The target is xanthine phosphoribosyltransferase from unclassified Pelagibacteraceae.

Target sequence: MKQVFLSYHDIHTDCIKLAKLIKKKYKPKKLILISRGGLIPGSIIANYLGIQDIDVIALKTYSDRKKNTDIKIFKRIKSEKKLVVIDDLVDSGDTAKIVKDMMPNSKFVVLYAKTSGKKQADLHLYDFKDKDWLVFPWEQD

Starting minibinder sequence: DREARELQEELSYKFRDSGARVFLSRDSDEDKEVSVTIKVLPGETVSDEDLAEIIKQIREIAARNKKFRLEEIAVEN

Predicted starting complex, target first:
Amino acid sequence: MKQVFLSYHDIHTDCIKLAKLIKKKYKPKKLILISRGGLIPGSIIANYLGIQDIDVIALKTYSDRKKNTDIKIFKRIKSEKKLVVIDDLVDSGDTAKIVKDMMPNSKFVVLYAKTSGKKQADLHLYDFKDKDWLVFPWEQD
Amino acid sequence: DREARELQEELSYKFRDSGARVFLSRDSDEDKEVSVTIKVLPGETVSDEDLAEIIKQIREIAARNKKFRLEEIAVEN
């Protein structure tokens, strides 16, 4: 397993690059941040784009509530159009699949994509191999 | 590893305006040997001369670091 180290400067710079692409391609009015990995990148991107309409989703609770509560959340999100969902990394693509099921018209956007999950993201900045272990600057040893 | 993150921070800051993105890596069973990958985004232009200078500076930064030994520098697109 190969550790790949990321600094806060890396994250900030990459988030600005990604935000410019998001603006060009999608012009979103609202961001959905995937807890926890999407919180720091999403905040930087939202600030750059001037977006104040931000929600956070913790996906464990979504799969537990799949019956009746999905309809309410799903409808509110769909009505806002131009919805972009932010996470830091797509690995297996499992998160992306849940997001697309929940919000079929959303765009799932990440900074980094591993080979196995790459096709599940609508937009990403850098590719990594499946054996790469990305060490984010907010993670402890 | 705090020391590895500090070295990555130094590398990323040094090359922040170069058009190239630099990633420090280490095998998880290694202690002192590190590698560097230089990635150039599609649409960015980094001349061969600029790339050679980046590689030279990476070697100089790594040589100053007493904790790590540079194993490899790779260039990817």
């Amino acid at each position: 397993m190969k550790q790949v180290f990321l600094s806060y400067h890396d994250i900030h710079t990459d988030c600005i690059k990604l935000a410019k692409l998001i603006k060009k391609k999608y012009k979103p009015k609202k961001l959905i941040l995937i807890s926890r990995g999407g919180l720091i990148p999403g905040s930087i991107i939202a600030n750059y784009l001037g977006i104040q309409d931000i929600d956070v989703i913790a996906l464990k609770t979504y799969s537990d509530r799949k019956k009746n509560t999905d309809i309410k959340i799903f409808k509110r999100i769909k009505s806002e159009k131009k919805l972009v969902v932010i996470d830091d990394l797509v690995d297996s693509g499992d998160t992306a699949k849940i997001v697309k099921d929940m919000m079929p018209n959303s765009k799932f956007v990440v900074l980094y994509a591993k080979t196995s999950g790459k096709k599940q993201a609508d937009l990403h900045l850098y590719d990594f191999k499946d054996k790469d272990w990305l060490v984010f600057p907010w993670e402890q040893d | 590893d705090r020391e590895a993150r500090e070295l990555q921070e130094e590398l990323s800051y040094k090359f922040r305006d170069s058009g190239a993105r630099v990633f420090l890596s280490r095998d998880s069973d290694e202690d002192k040997e590190v590698s560097v990958t230089i990635k150039v985004l599609p649409g960015e232009t980094v001349s061969d001369e600029d790339l050679a200078e980046i590689i030279k500076q990476i070697r100089e930064i790594a040589a100053r670091n007493k904790k790590f030994r540079l194993e490899e520098i790779a260039v990817e697109n």

All structures here are computed, and every statement about binding rests on a prediction of the interface, not on a measurement.

The first mutant, Asp27Phe, is predicted to bind about as well as the starting design. The new ring in this binder loop rests against target Lys2, which the aspartate only grazed, but neighbouring binder Ser28 loses its hydrogen bonds to target Met1. Gain and loss may cancel, and the starting design remains the running best.

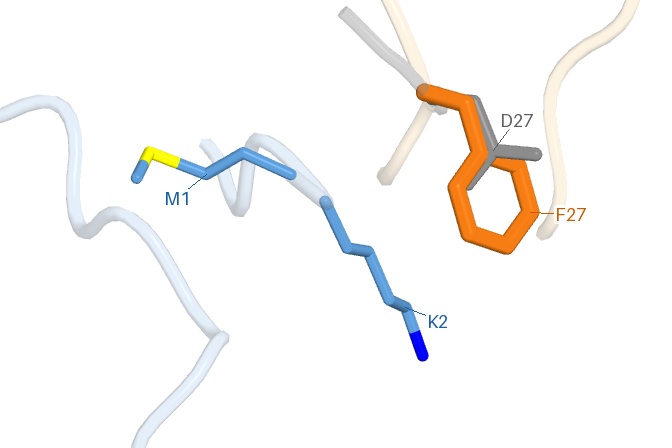
Asp27Phe, with the old side chain in gray, the new one in orange, and target Met1 and Lys2 in blue. Dashes in these pictures mark polar contacts in a single prediction; the text goes by what most predictions agree on, which may be fewer bonds.

Arg16Leu with Ser25His gives a far poorer predicted binder. On the binder's first strand, histidine meets target Lys2 and Val4 as serine did, while loop residue Leu16 hardly reaches the target. Binder Phe23 loses target Tyr126, and binder Ser28 loses its hydrogen bonds to target Met1. The larger histidine may displace the strand, though either edit could be responsible.

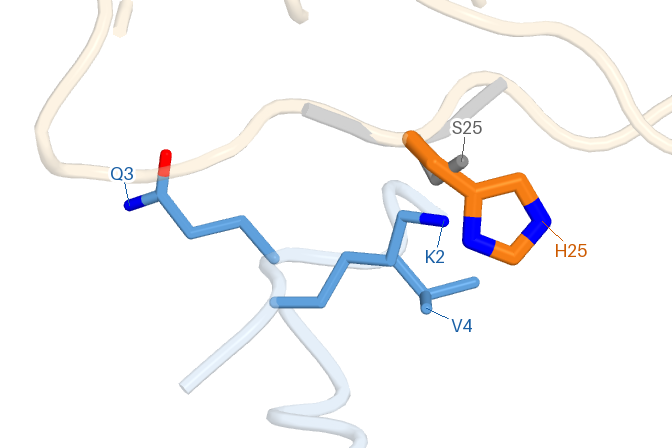
Ser25His beside target Lys2, Gln3 and Val4.

A mutant carrying Gln8His and Leu41Phe is expected to be a weaker binder. In the binder's first helix, His8 preserves glutamine's contacts with target Phe5 and Asp10 and adds a hydrogen bond to the Phe5 backbone. Loop residue Phe41 keeps target Tyr126 but gives up Leu125, and binder Lys39 stops resting on target Tyr126 and Phe128. This lost packing may outweigh the gains.

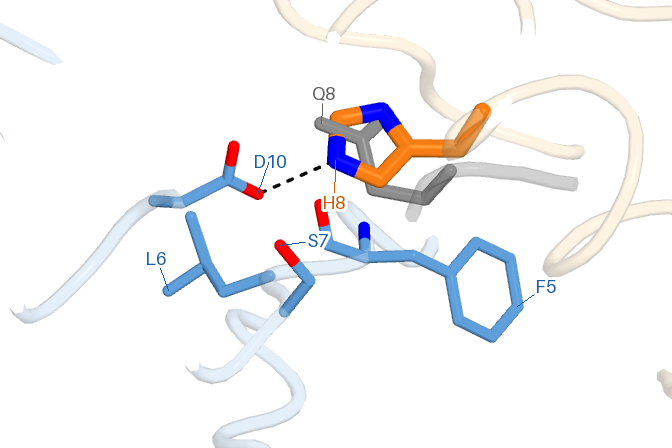
Gln8His with target Phe5, Leu6, Ser7 and Asp10.

Arg21Phe and Leu24Phe, both on the first strand, leave predicted binding about the same and are not kept. Position 21 trades salt bridges with target Asp10 and Asp14 for added packing against Leu6 and Phe128. Position 24 trades a backbone hydrogen bond with target Phe5 for packing against it. Nonpolar contact apparently compensates for the polar bonds.

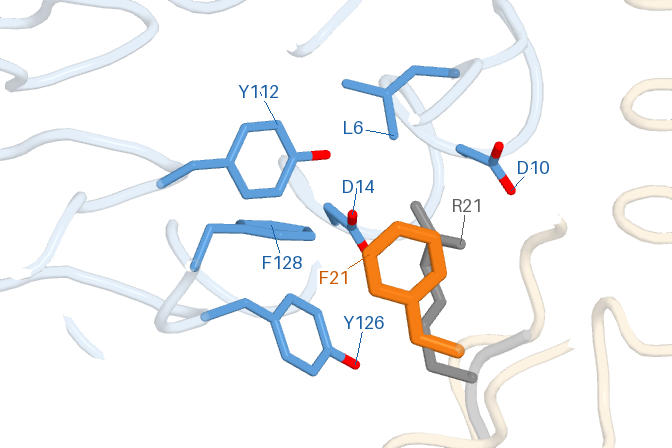
Arg21Phe among target Leu6, Asp10, Asp14, Tyr126 and Phe128.

The helix edits Ala4Lys and Tyr13Arg make a poorer predicted binder. Lys4 touches target Phe5 as alanine did, while Arg13 finds no lasting partner. Binder Gln8 loses its packing on Phe5, so the long lysine may crowd that ring, although its effect is not isolated.

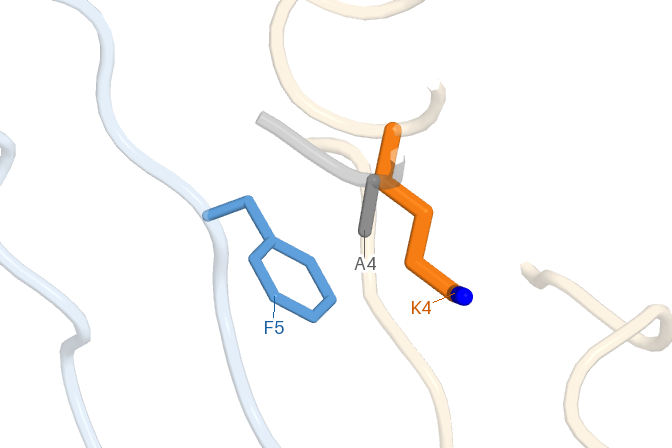
Ala4Lys next to target Phe5.

Combining Ser12Ala with Phe23Leu produces a better predicted binder, which becomes the running best. Helix position 12 exchanges a hydrogen bond to target Asp10 for contact with His9. On the strand, Leu23 retains target Val4 and Phe128 but not Leu6 or Tyr126. Binder Arg5, Gln8 and Glu9 gain contacts with target Phe5, Ser7 and Tyr8, respectively. Together, the smaller side chains may let the helix settle closer.

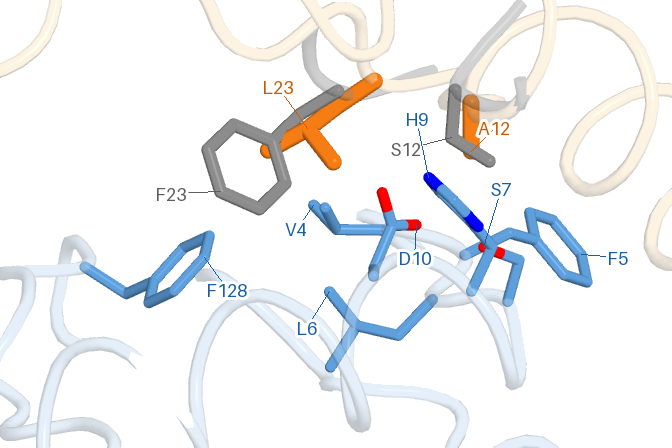
Phe23Leu and Ser12Ala with target Val4, His9, Asp10 and Phe128.

With Arg21Asn and Arg26Val, the design is expected to be a far weaker binder. These strand edits remove the arginine that pairs with target Asp10 and Asp14 and the one that lies against target Gln3 and Phe5. The mutant cannot be placed reliably on the target, so its contacts are unknown, but the shorter side chains plausibly fail to replace those interactions.

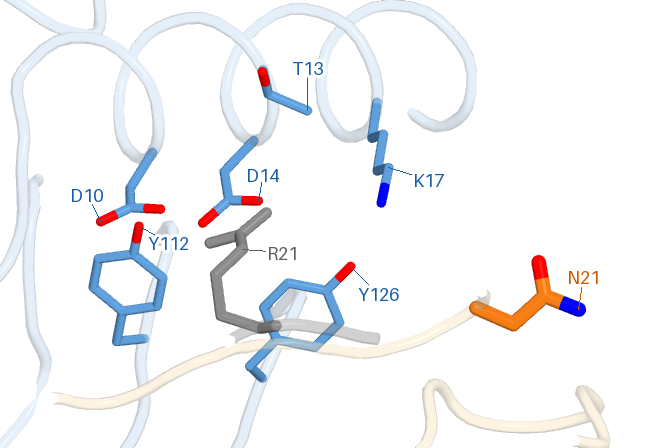
Arg21Asn, laid onto the earlier design's pose, near target Asp10, Asp14, Lys17 and Tyr126.

Asp1Asn together with Gln8Met is expected to give a stronger binder, and both edits are carried forward. At the binder's tip, Asn1 lies against target Phe5 and Asp141, perhaps because it no longer carries a charge that repels Asp141. Met8 keeps glutamine's packing along target Phe5, Leu6 and Ser7 without the hydrogen bond to Asp10. A flexible nonpolar chain may suit this stretch better than an amide.

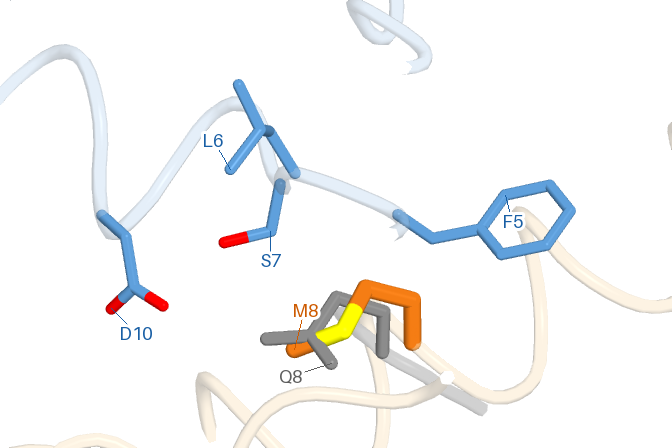
Gln8Met alongside target Phe5, Leu6, Ser7 and Asp10.

The mutant with Met8Gln and Ser25Trp is a poorer predicted binder than the running best. Gln8 recovers its hydrogen bond to target Asp10, while Trp25, despite its size, reaches only the target residues that serine did, Lys2 and Val4. Binder Arg26 loses its packing against target Gln3. The cost could come from removing methionine, crowding the strand, or both.

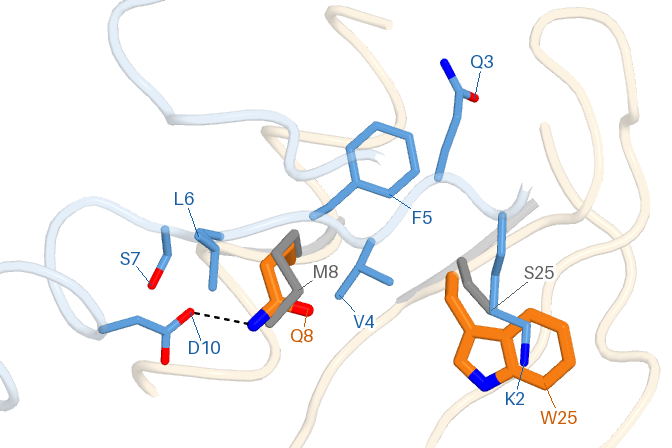
Met8Gln and Ser25Trp with target Lys2 through Ser7 and Asp10.

Pairing Asn1Leu with Met8Gln also yields a poorer predicted binder. Leu1 keeps asparagine's contacts with target Phe5 and Asp141, and Gln8 again bonds to target Asp10. Both mutants that restore glutamine fall behind, which suggests that methionine is worth more than this hydrogen bond, though each carries another edit.

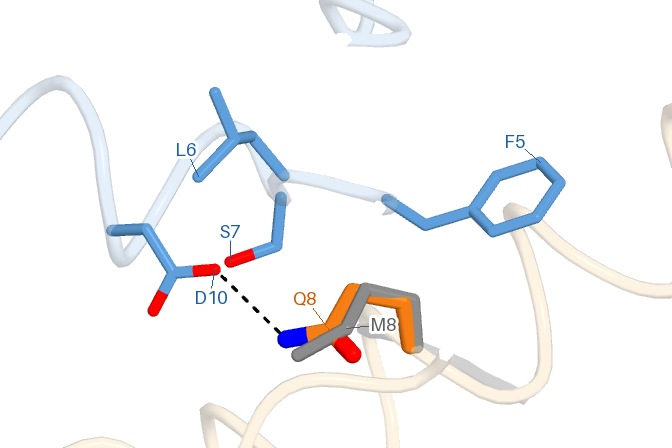
Met8Gln beside target Phe5, Leu6, Ser7 and Asp10.

Predicted binding is essentially unchanged by Arg2Lys and Asp27Lys, and the running best stands. Helix position 2 loses a backbone hydrogen bond to target Asp141, while loop position 27 only skims target Met1 and Lys2 with either charge. Both positions appear peripheral.

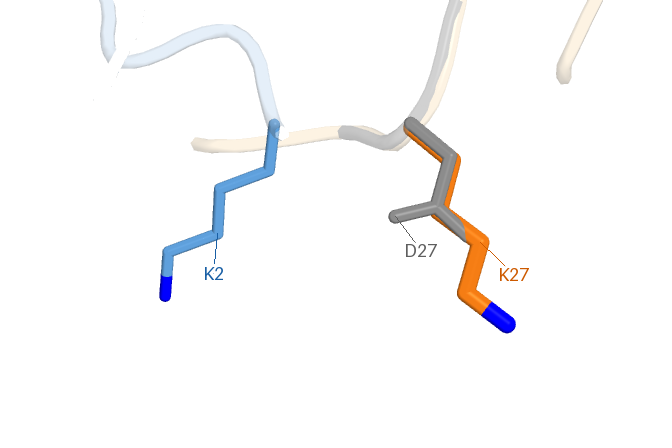
Asp27Lys near target Lys2.

Arg5Lys alone makes a better predicted binder and joins the running best. This helix residue keeps its packing against target Phe5, its hydrogen bond to the Glu139 backbone and its salt bridge with Asp141, and now also touches target Pro137. The gain belongs to this single edit, possibly because lysine's slimmer end fits the target loop better while preserving the charge.

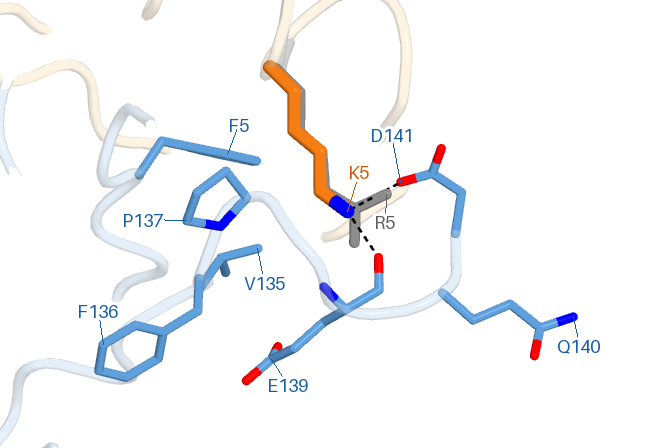
Arg5Lys with target Phe5, Pro137, Glu139 and Asp141.

A weaker binder is expected from Arg21Ser with Glu76Gln. Serine is too short to replace arginine against target Asp10 and Asp14, and neutral Gln76, on the binder's third strand, loses a salt bridge to target Lys129. Each edit removes charge pairing without adding packing, so both may contribute.

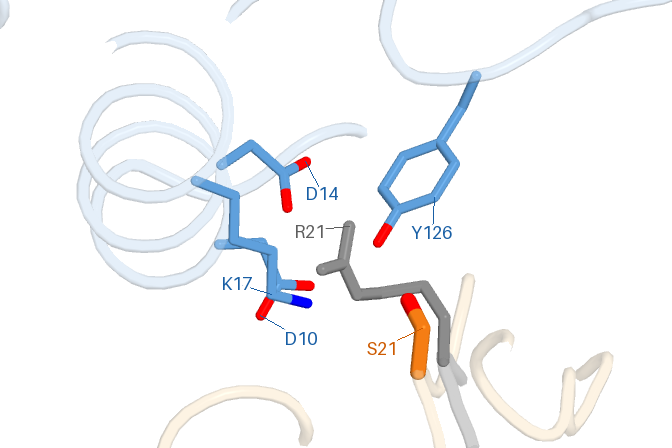
Arg21Ser with target Asp10, Asp14, Lys17 and Tyr126.

Ala12Arg plus Ser28Ala is a much poorer predicted binder. Beforehand, helix residue Ala12 sits at the edge of contact with target Ser7, His9 and Asp10, and loop residue Ser28 only brushes target Gln3. No dependable arrangement emerges for the mutant, so contacts cannot explain the result. One possibility is that arginine is too large for the space beneath the helix.

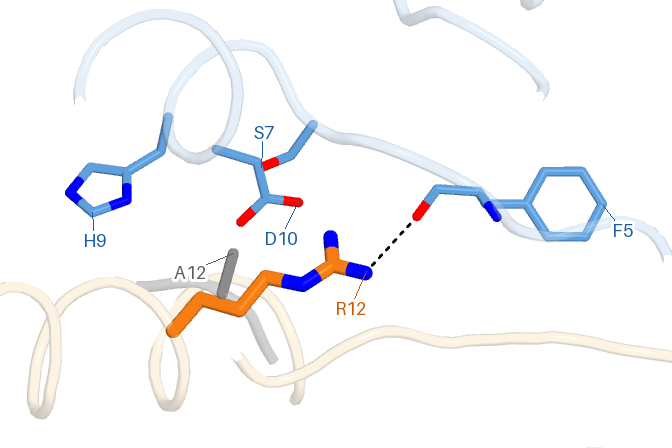
Ala12Arg near target Phe5, Ser7, His9 and Asp10.

The strand edits Arg21Leu and Val22Phe give a comparable predicted binder and are not adopted. Leu21 loses the salt bridges but lies against target Asp10 and Tyr126, while the backbone of binder Phe22 bonds to Asp10. As with phenylalanine at position 21, hydrophobic packing may make up for the missing charge.

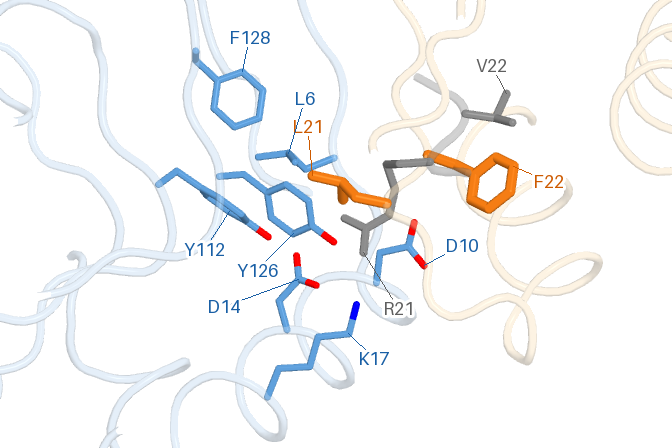
Arg21Leu and Val22Phe among target Leu6, Asp10, Asp14, Lys17 and Tyr126.

With Met8Arg and Asp29Ala, the mutant is expected to be a far weaker binder. Arg8 keeps methionine's packing partners and adds a salt bridge to target Asp10, but loop residue Ala29 loses the hydrogen bond to target Gln3. Binder Leu23, Leu41 and Glu76 also lose their contacts with target Phe128, Tyr126 and Lys129, respectively. Such scattered losses suggest a shift of the whole binder that the new salt bridge cannot repay.

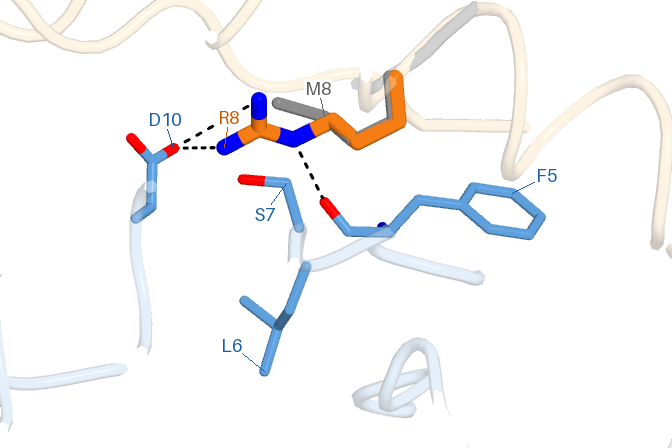
Met8Arg beside target Phe5, Leu6, Ser7 and Asp10.

The best design overall carries Asp1Asn, Arg5Lys, Gln8Met, Ser12Ala and Phe23Leu. It is a far better predicted binder than the starting design, and its interface is modelled with confidence.

Final sequence: NREAKELMEELAYKFRDSGARVLLSRDSDEDKEVSVTIKVLPGETVSDEDLAEIIKQIREIAARNKKFRLEEIAVEN

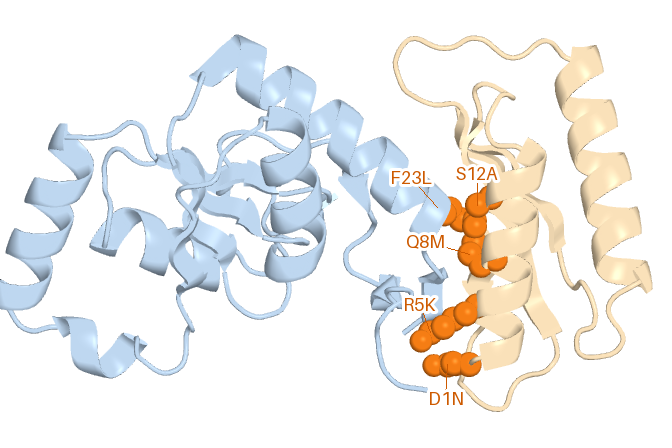
The final complex, with the target in pale blue, the binder in pale orange, and side chains that differ from the start as orange spheres.

The predictions favor a binder that holds the target's N-terminal segment with both a strand and a helix. Binder Leu24 and Arg26 pair backbone to backbone with target Phe5 and Gln3, while binder Asn1, Ala4, Lys5 and Met8 gather around Phe5. Lysine at position 5, reaching target Pro137 and Asp141, is the best-isolated preference. Paired edits point to methionine at 8, small residues at 4, 12 and 25, and leucine at 23 against target Val4 and Phe128. Binder position 21 appears to need either arginine for target Asp10 and Asp14 or a sizeable hydrophobic side chain that reaches Tyr126. Binder Asp29 and Glu76 add polar links to target Gln3 and Lys129, whereas position 27 tolerates varied chemistry.

With the caution that each came alongside another edit, the predictions disfavor short polar residues at binder position 21, bulky ones at 4, 12 and 25, glutamine, histidine or arginine at 8, and removal of Arg26, Asp29 or Glu76.